# Interface swaps in an antibody Fv against a Bacteroidales winged helix-turn-helix protein

The starting design was an antibody Fv that sat across the N-terminal helix and C-terminal end of its target, a winged helix-turn-helix domain-containing protein from Bacteroidales. Nothing was measured in the laboratory, and all structures and outcomes are computed predictions.

Target: MIKNEIGLSAGDLYSLLSQKGSLSLRKIGELTRNKESVIYLTIGWLLRENKISVIEQNGEWVFELKESLSNIYY

Starting design: VH: QVQLVQSGAEVKKPGESLKISCKGSGYTFTDYDLGWVRQKPGKGLEWVGIINPEKGLIRYSPSFQGLVTFSADKSSSTAYLQWSSLQASDTAIYYCARFAVERYQLYLDVWGQGTTVTVSS VL: QSVLTQPPSASGTPGQRVTISCSGGSSNIRALLINWYQQLPATAPKLLIYNDDNRPSGVSDRFSGSKSGTSASLAISGLQSVDEADYFCAAWLVWRKIYLFGGGTKLTVL

Modelled complex:
């Protein structure tokens, strides 16, 4: 049950990153309206799957897609 | 004048094969992915799949996997949809449509006129 | 199961503003960008709105799109008899790699 919720949330975050290009942790909270714990688990899921990368900009973490275009559509 | 022009209507019997075409003009054919969409009589739109004419990459909708085959000929700017063995349930209008993209998000900006396929005994 | 839900029908009189909704049901609409297609009787579909609220050139400014956190809407202002058609919302589901259409809304102009 909780594992399915995190899997669905990971898809949503991935979709939002594809729309916005990159998102800070704060912006992820604003856009998804998820609990902080769900956000961190979702980020962890995508990082482990090698779907996103993280960089530090202006003192905060920023996340962005790591997929090739062919992997996004095919 | 971006256009997609599809081949004419087809009347077939169950078990026959069929290949229909979609020719693009007025744009660089290999710069855009192409989609196929089915519409059964009196019903809504169903995505059949997508093809990249440049790289030959293909993705079928799960409900069409194994039922149809896509191909494209870059030199003639033409994409194809084919069946090895038609069934009565394949009776529908089949559209090709060009996928435009913005920030990884796909939408269908130009549509062909449709090819009516009728499969009956 | 991922679906985009539209009312099966809508109606209005000439000059009115009408809206057609598209909701995600089990799909999170706030994570999707919604496109809208018009299908006039016996014709191919035509793009009206892409990525929630963008109107391609050649589409009348009587058509507009919007999205709240729970649904997307197509609005038609100054309703005309030529607007009588089927309207479909649609979205690319990036995570599932499918292009999903709503069930369509038949608009009747009274």
């Amino acid at each position: 049950m909780i594992k399915n919720e995190i899997g669905l949330s990971a898809g949503d975050l991935y979709s939002l990153l594809s729309q916005k290009g990159s998102l800070s942790l704060r912006k992820i909270g604003e856009l998804t309206r998820n609990k902080e714990s769900v956000i961190y688990l979702t980020i962890g899921w995508l990082l482990r799957e090698n779907k996103i990368s993280v960089i530090e900009q202006n003192g905060e973490w920023v996340f962005e897609l790591k997929e090739s275009l062919s992997n996004i559509y095919y | 004048q971006v256009q997609l022009v599809q081949s004419g209507a087809e009347v077939k019997k169950p078990g026959e094969s069929l290949k229909i075409s979609c020719k693009g003009s007025g744009y660089t054919f290999t710069d855009y992915d192409l989609g196929w969409v089915r519409q059964k009589p009196g019903k809504g739109l169903e995505w059949v799949g997508i093809i990249n004419p440049e790289k030959g990459l293909i993705r079928y909708s799960p409900s069409f996997q194994g039922l149809v085959t896509f191909s494209a000929d870059k030199s003639s700017s033409t994409a194809y949809l084919q069946w090895s063995s038609l069934q009565a349930s394949d009776t529908a209008i089949y559209y090709c449509a060009r996928f435009a993209v913005e920030r990884y998000q796909l939408y269908l900006d130009v549509w062909g006129q449709g090819t009516t396929v009728t499969v009956s005994s | 199961q991922s679906v985009l839900t539209q009312p099966p029908s809508a109606s209005g009189t000439p000059g009115q503003r009408v809206t057609i909704s598209c909701s995600g049901g089990s799909s999170n609409i706030r994570a999707l960008l919604i496109n809208w297609y018009q299908q006039l009787p016996a014709t191919a579909p035509k793009l009206l709105i892409y990525n929630d609220d963008n109107r391609p050139s050649g589409v009348s400014d009587r058509f507009s799109g919007s999205k709240s956190g729970t649904s997307a809407s197509l609005a038609i202002s100054g309703l005309q008899s030529v607007d009588e058609a089927d309207y479909f919302c649609a979205a690319w589901l990036v995570w599932r790699k499918i292009y999903l259409f709503g069930g369509g809304t038949k608009l009747t102009v009274l």

Numbering runs sequentially along each chain. Antibody residues are marked heavy or light, and all others belong to the target.

Heavy Asp33, Ile50, Asn52, Leu57 and Arg59 surrounded the target's Tyr74, while heavy Val101, heavy Leu106 and light Trp92 lay against Tyr73. Heavy CDR3 also reached Ser18 and Gln19 on the helix. Light CDR1 met the same helix at Asp12, Ser15 and Gln19, and light CDR3 covered Gly11, Tyr14 and Ser18.

## 1. Light Trp92

Swapping light tryptophan 92 to leucine left the ranking about the same, and the starting design remained the current lead. Leucine still touched Tyr73, suggesting that this contact did not require a large aromatic ring.

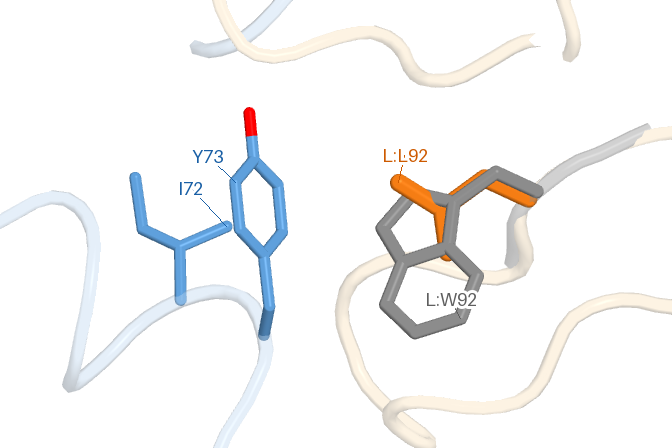
Light tryptophan 92 (gray) to leucine (orange), with target Ile72 and Tyr73 in blue. The close-ups each come from a single predicted structure, whose polar contacts are dashed; some don't hold up in repeat predictions, and the text doesn't count them.

## 2. Heavy Tyr104

The mutant with heavy tyrosine 104 to valine came out roughly level and was not kept. Valine gave up Leu65 but still met Ser18, Leu69 and Ile72, and it rested against Tyr73. The hydrogen bond to Tyr73 survived, as it came from the antibody backbone.

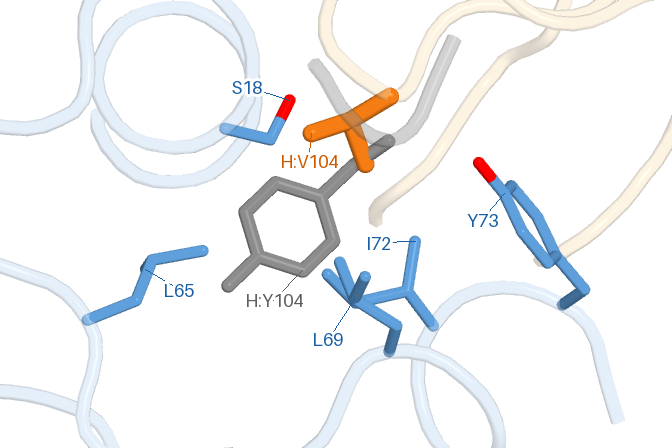
Heavy tyrosine 104 to valine, with target Ser18, Leu65, Leu69, Ile72 and Tyr73.

## 3. Heavy Asn52

Changing heavy asparagine 52 to aspartate made no clear difference, so the lead stood. The similarly shaped aspartate retained both the packing and the backbone hydrogen bond with Tyr74. A new bond from heavy Lys55 to Ser70 brought no evident benefit.

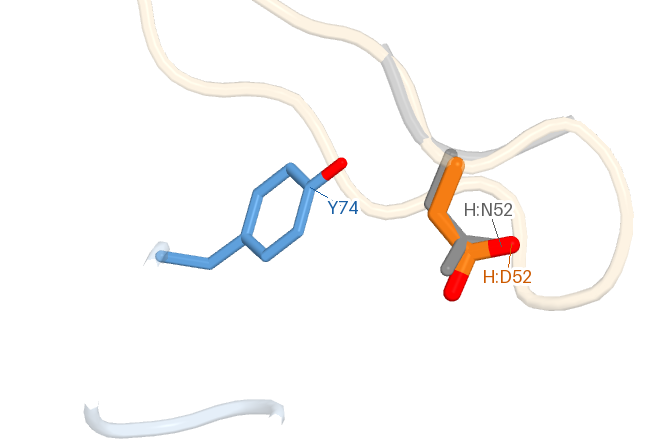
Heavy asparagine 52 to aspartate, beside target Tyr74.

## 4. Light Trp95

With light tryptophan 95 changed to tyrosine, the mutant ranked better and became the current lead. Tryptophan had covered Gly11, Tyr14 and Leu46. Tyrosine kept these, added Ala10 and Glu49, and hydrogen-bonded to Trp45 and Glu49. Its hydroxyl can both donate and accept, which probably suited these polar groups beside a nonpolar patch. Light Asn28 meanwhile lost its bond to Asp12.

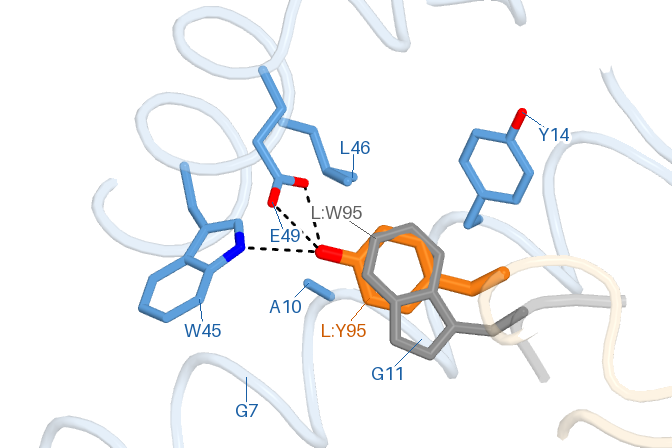
Light tryptophan 95 to tyrosine, with target Gly11, Tyr14, Trp45, Leu46 and Glu49.

## 5. Heavy Ile50 and Tyr104

Heavy isoleucine 50 to leucine, combined with heavy tyrosine 104 to histidine, came out ahead in the prediction, and both swaps joined the lead. Leucine lay against Tyr74 as isoleucine had. Histidine stayed on Ser18 and Ile72, traded Leu65 and Leu69 for Glu67, and hydrogen-bonded to the Ser18 backbone. Light Trp92 gained a bond to the Ile72 backbone. The compact, polar histidine ring may have fitted this site well, but neither swap was tested alone.

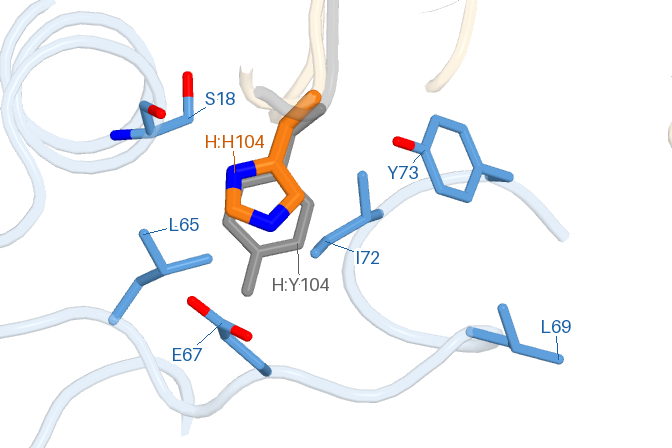
Heavy tyrosine 104 to histidine, with target Ser18, Leu65, Glu67, Leu69 and Ile72.

## 6. Heavy Leu57

Swapping heavy leucine 57 to phenylalanine gave a mutant that ranked worse and was dropped. Both side chains touched Tyr74, but heavy His104 lost Glu67 and light Trp92 lost its bond to Ile72. The bulkier ring may have shifted the target's C-terminal end.

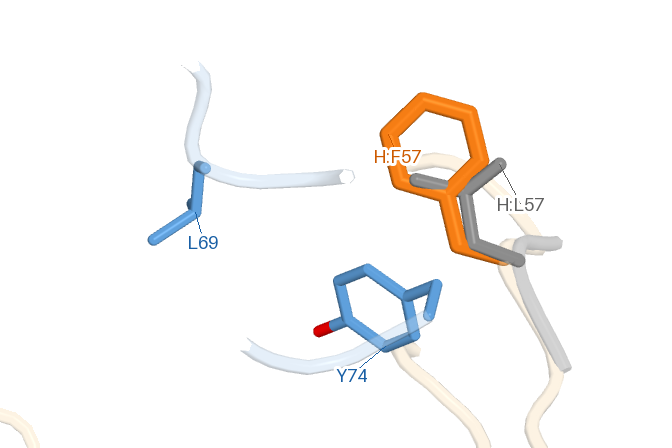
Heavy leucine 57 to phenylalanine, near target Leu69 and Tyr74.

## 7. Light Val94

Light valine 94 to leucine fell behind the current lead. Valine had fitted against Tyr14, Ser18 and Ile72, whereas leucine left Ser18 and reached Tyr73. Since both are nonpolar, the likely problem was length or shape.

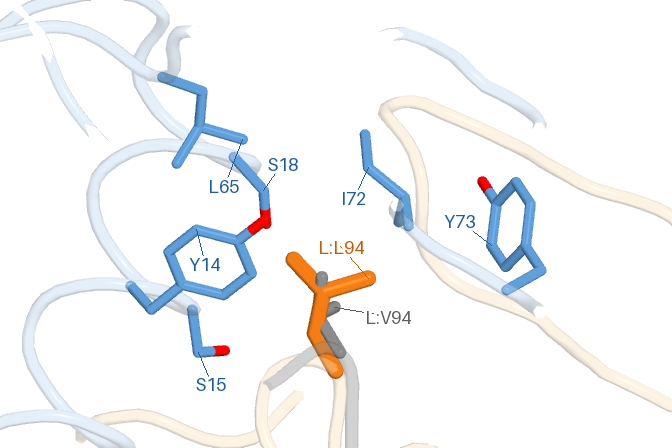
Light valine 94 to leucine, with target Tyr14, Ser18, Ile72 and Tyr73.

## 8. Heavy Arg59 and Arg103

A mutant pairing heavy arginine 59 to tryptophan with heavy arginine 103 to glutamate ranked worse. Tryptophan kept the Tyr74 contact, although heavy Asn52 stopped packing there. Glutamate, like the arginine before it, only grazed Ser18 and Gln19. Crowding around Tyr74 and the altered charge were both possible causes.

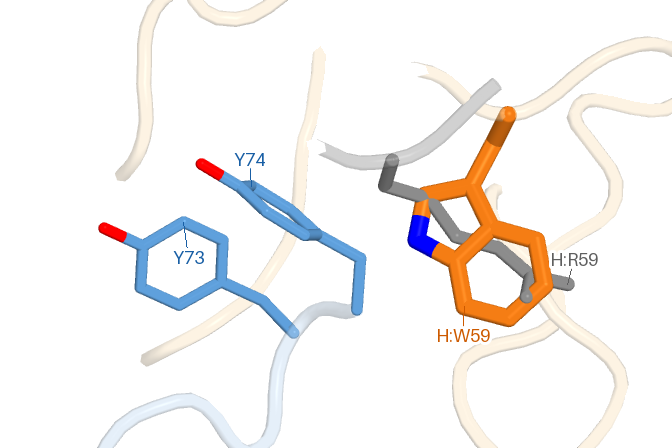
Heavy arginine 59 to tryptophan, beside target Tyr73 and Tyr74.

## 9. Heavy Leu57 and light Leu33

Together, heavy leucine 57 to aspartate and light leucine 33 to alanine came out far behind. Aspartate still met Tyr74 but put a charge where a nonpolar surface had been. Alanine scarcely reached Gln19, which leucine had covered, and heavy His104 lost its bond to Ser18. Removing either leucine could have accounted for the drop.

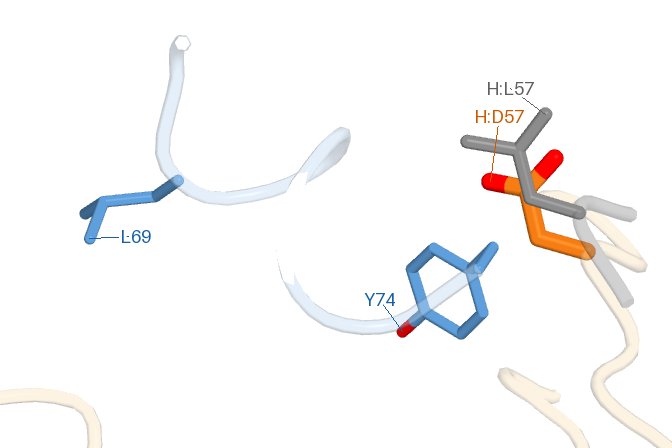
Heavy leucine 57 to aspartate, near target Leu69 and Tyr74.

## 10. Heavy Arg103 and light Ala31

The design ranked worse with heavy arginine 103 changed to tryptophan and light alanine 31 to isoleucine. Heavy position 103 remained at the fringe. Isoleucine kept alanine's contacts with Asp12 and Leu16, but its backbone lost the hydrogen bond to Ser15, and heavy His104 left Ser18. The larger side chain may have held the light loop off the helix, though its effect was not isolated.

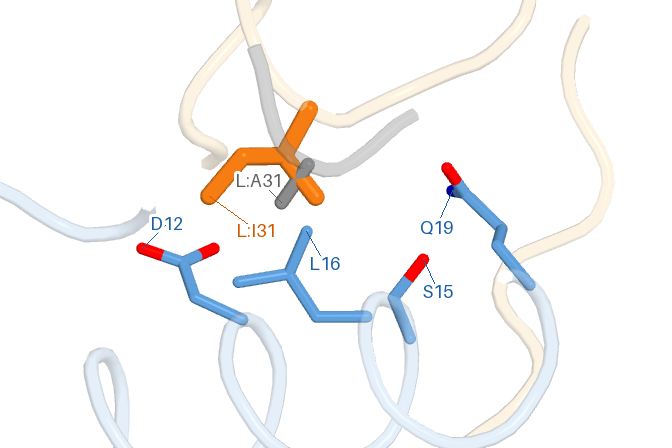
Light alanine 31 to isoleucine, with target Asp12, Ser15, Leu16 and Gln19.

## 11. Light Tyr95 and Ile98

Light tyrosine 95 to phenylalanine plus light isoleucine 98 to valine ranked far worse. Without the hydroxyl, the bonds to Trp45 and Glu49 vanished, along with packing against Leu46, Glu49 and Lys51. Light position 98 had no stable target contact in either form, so the hydroxyl was the likelier cause, although an indirect effect of valine remained possible.

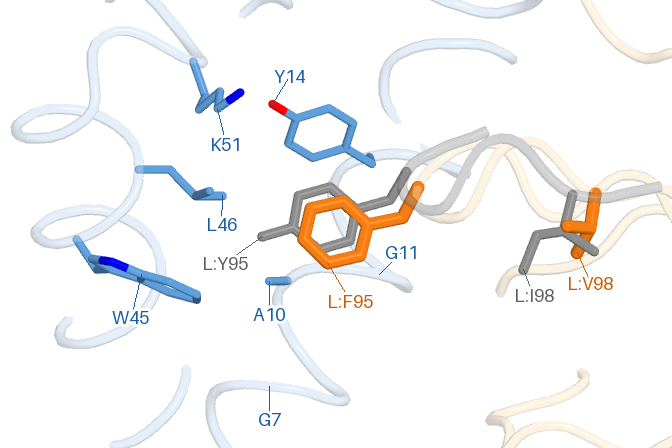
Light tyrosine 95 to phenylalanine and isoleucine 98 to valine, with target Tyr14, Trp45, Leu46 and Lys51.

## 12. Light Tyr99

Changing light tyrosine 99 to phenylalanine put the mutant behind in the prediction. Neither residue consistently touched the target, so direct contacts did not explain the result. Heavy His104 lost its packing against Ser18, Glu67 and Ile72, hinting that the tyrosine helped position the antibody's loops.

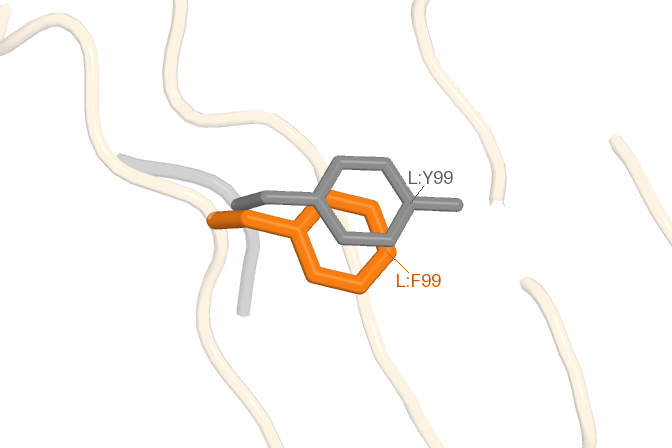
Light tyrosine 99 to phenylalanine, with no target residue near enough to draw.

## 13. Heavy Leu106

The swap of heavy leucine 106 to valine ranked worse than the current lead. Leucine had rested on Tyr73, which the shorter valine apparently could not reach. The nearby bond from heavy His104 to Ser18 also disappeared.

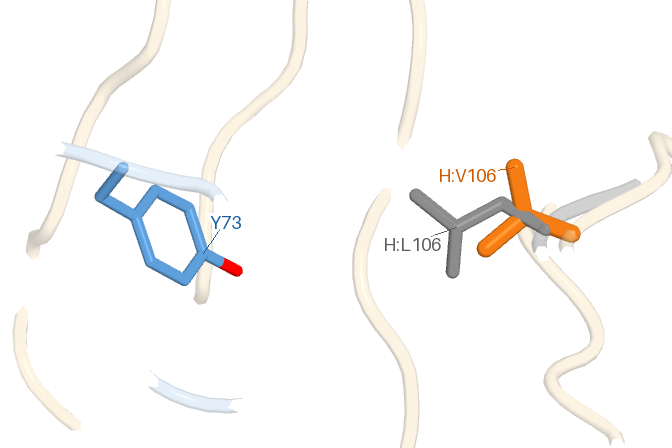
Heavy leucine 106 to valine, beside target Tyr73.

## 14. Heavy His104 and light Arg30

Heavy histidine 104 to serine, made alongside light arginine 30 to methionine, came out behind. Serine still touched Ser18 and gained a backbone bond to Tyr73, but lost the Ser18 hydrogen bond and the contacts with Glu67 and Ile72. Light position 30 only brushed the target before and after. Serine may have been too small for its site, but the two effects could not be separated.

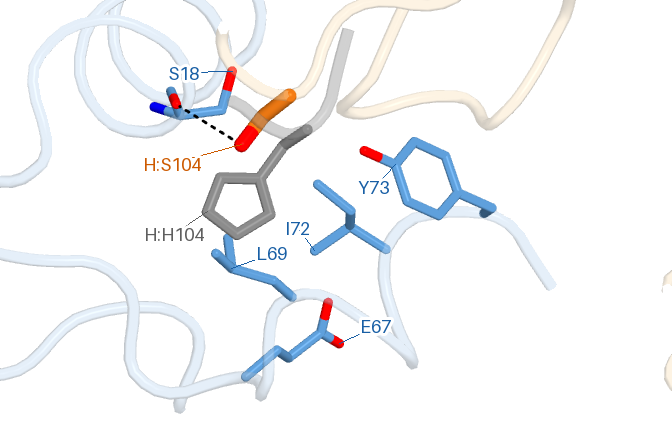
Heavy histidine 104 to serine, with target Ser18, Glu67, Ile72 and Tyr73.

## 15. Heavy Asp33

Swapping heavy aspartate 33 to tryptophan left the mutant far behind. Aspartate had touched and hydrogen-bonded to Tyr74, whereas tryptophan met Ile72 and Tyr73 instead. Tyr74 also lost its contact with heavy Leu50 and its bond to heavy Asn52, suggesting that the large ring displaced it from its pocket.

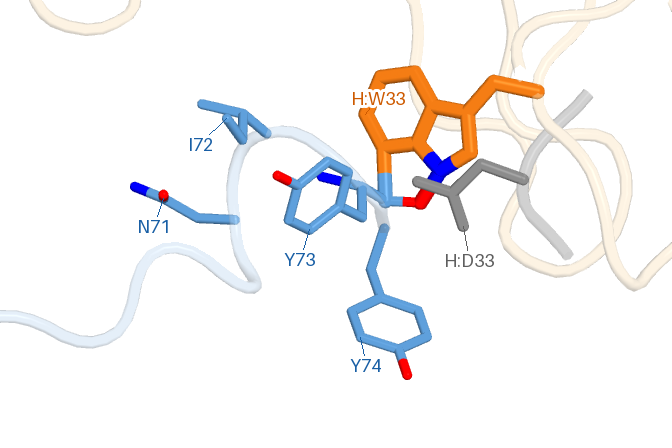
Heavy aspartate 33 to tryptophan, with target Ile72, Tyr73 and Tyr74.

## 16. Light Val94

The mutant carrying light valine 94 to glutamate ranked far worse. Glutamate stayed on Tyr14 and hydrogen-bonded to Ser18 but lost Ile72. Heavy Asp33 moved its hydrogen bond from Tyr74 to Tyr73, and heavy Leu50 switched partners likewise. A long, charged side chain in this largely nonpolar spot seemed to rearrange the target's C-terminal end.

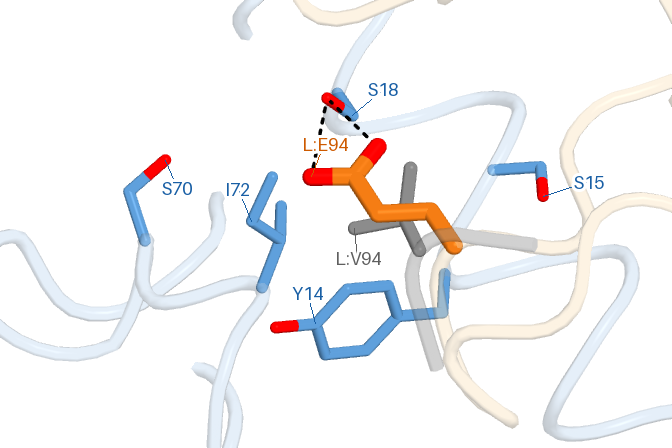
Light valine 94 to glutamate, with target Tyr14, Ser18 and Ile72.

## 17. Light Leu32 and Tyr95

Light leucine 32 to phenylalanine with light tyrosine 95 to phenylalanine came out far behind the current lead. Light position 32 still only skimmed Ser15 and Gln19. The ring at light position 95 lost its bonds to Trp45 and Glu49 and retained just Gly11 and Tyr14. As in mutant 11, this pointed to the missing hydroxyl without isolating it.

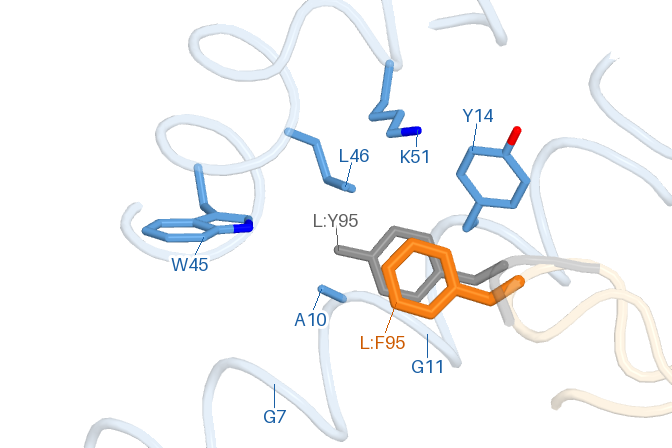
Light tyrosine 95 to phenylalanine, with target Gly11, Tyr14, Trp45 and Leu46.

## 18. Light Asn28

Light asparagine 28 to arginine ranked better and was carried forward. Asparagine had made only glancing contact with Asp12 and Thr32, and arginine did the same with Leu8 and Asp12. Longer-range attraction to the acidic Asp12 was plausible, but the contacts did not explain the gain.

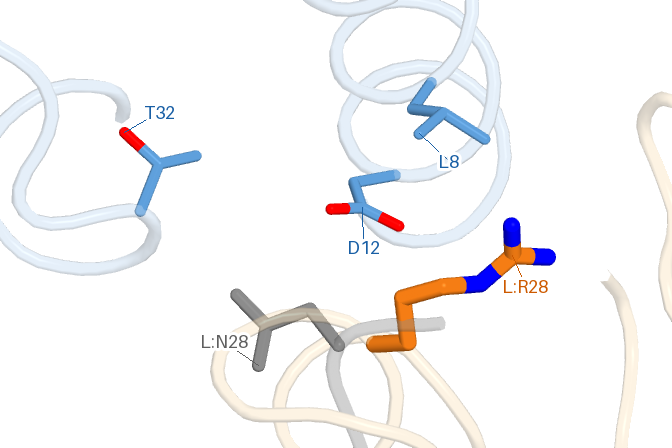
Light asparagine 28 to arginine, near target Leu8, Asp12 and Thr32.

## Final design and target preferences

Mutant 18 was the best overall and ranked far better than the start, with moderate confidence in its predicted interface. It carried heavy isoleucine 50 to leucine, heavy tyrosine 104 to histidine, light asparagine 28 to arginine and light tryptophan 95 to tyrosine.

Final design: VH: QVQLVQSGAEVKKPGESLKISCKGSGYTFTDYDLGWVRQKPGKGLEWVGLINPEKGLIRYSPSFQGLVTFSADKSSSTAYLQWSSLQASDTAIYYCARFAVERHQLYLDVWGQGTTVTVSS VL: QSVLTQPPSASGTPGQRVTISCSGGSSRIRALLINWYQQLPATAPKLLIYNDDNRPSGVSDRFSGSKSGTSASLAISGLQSVDEADYFCAAWLVYRKIYLFGGGTKLTVL

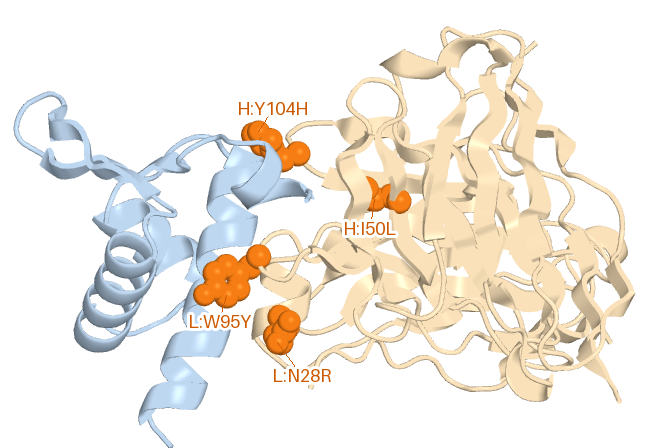
The final complex, with the target pale blue, the antibody pale orange and side chains that differ from the start as orange spheres.

The predictions favored a binder that enclosed the target's terminal tyrosines while lying close along its N-terminal helix. Tyr74 was held by small hydrogen-bonding residues at heavy 33 and 52, leucines at heavy 50 and 57, and heavy Arg59. Tyr73 called for the reach of leucine at heavy 106 but accepted tryptophan or leucine at light 92.

Along the helix, the preferred residues were a compact valine at light 94 and a tyrosine at light 95, whose ring covered Gly11 and Tyr14 while its hydroxyl could reach Trp45 and Glu49. Arginine was favored at the peripheral light 28. Paired swaps gave weaker support for histidine at heavy 104, alanine at light 31 and leucine at light 33.

The predictions argued against adding bulk around Tyr74, lengthening or charging light 94, shortening heavy 106, and removing the hydroxyl from light Tyr99 or, most probably, light Tyr95.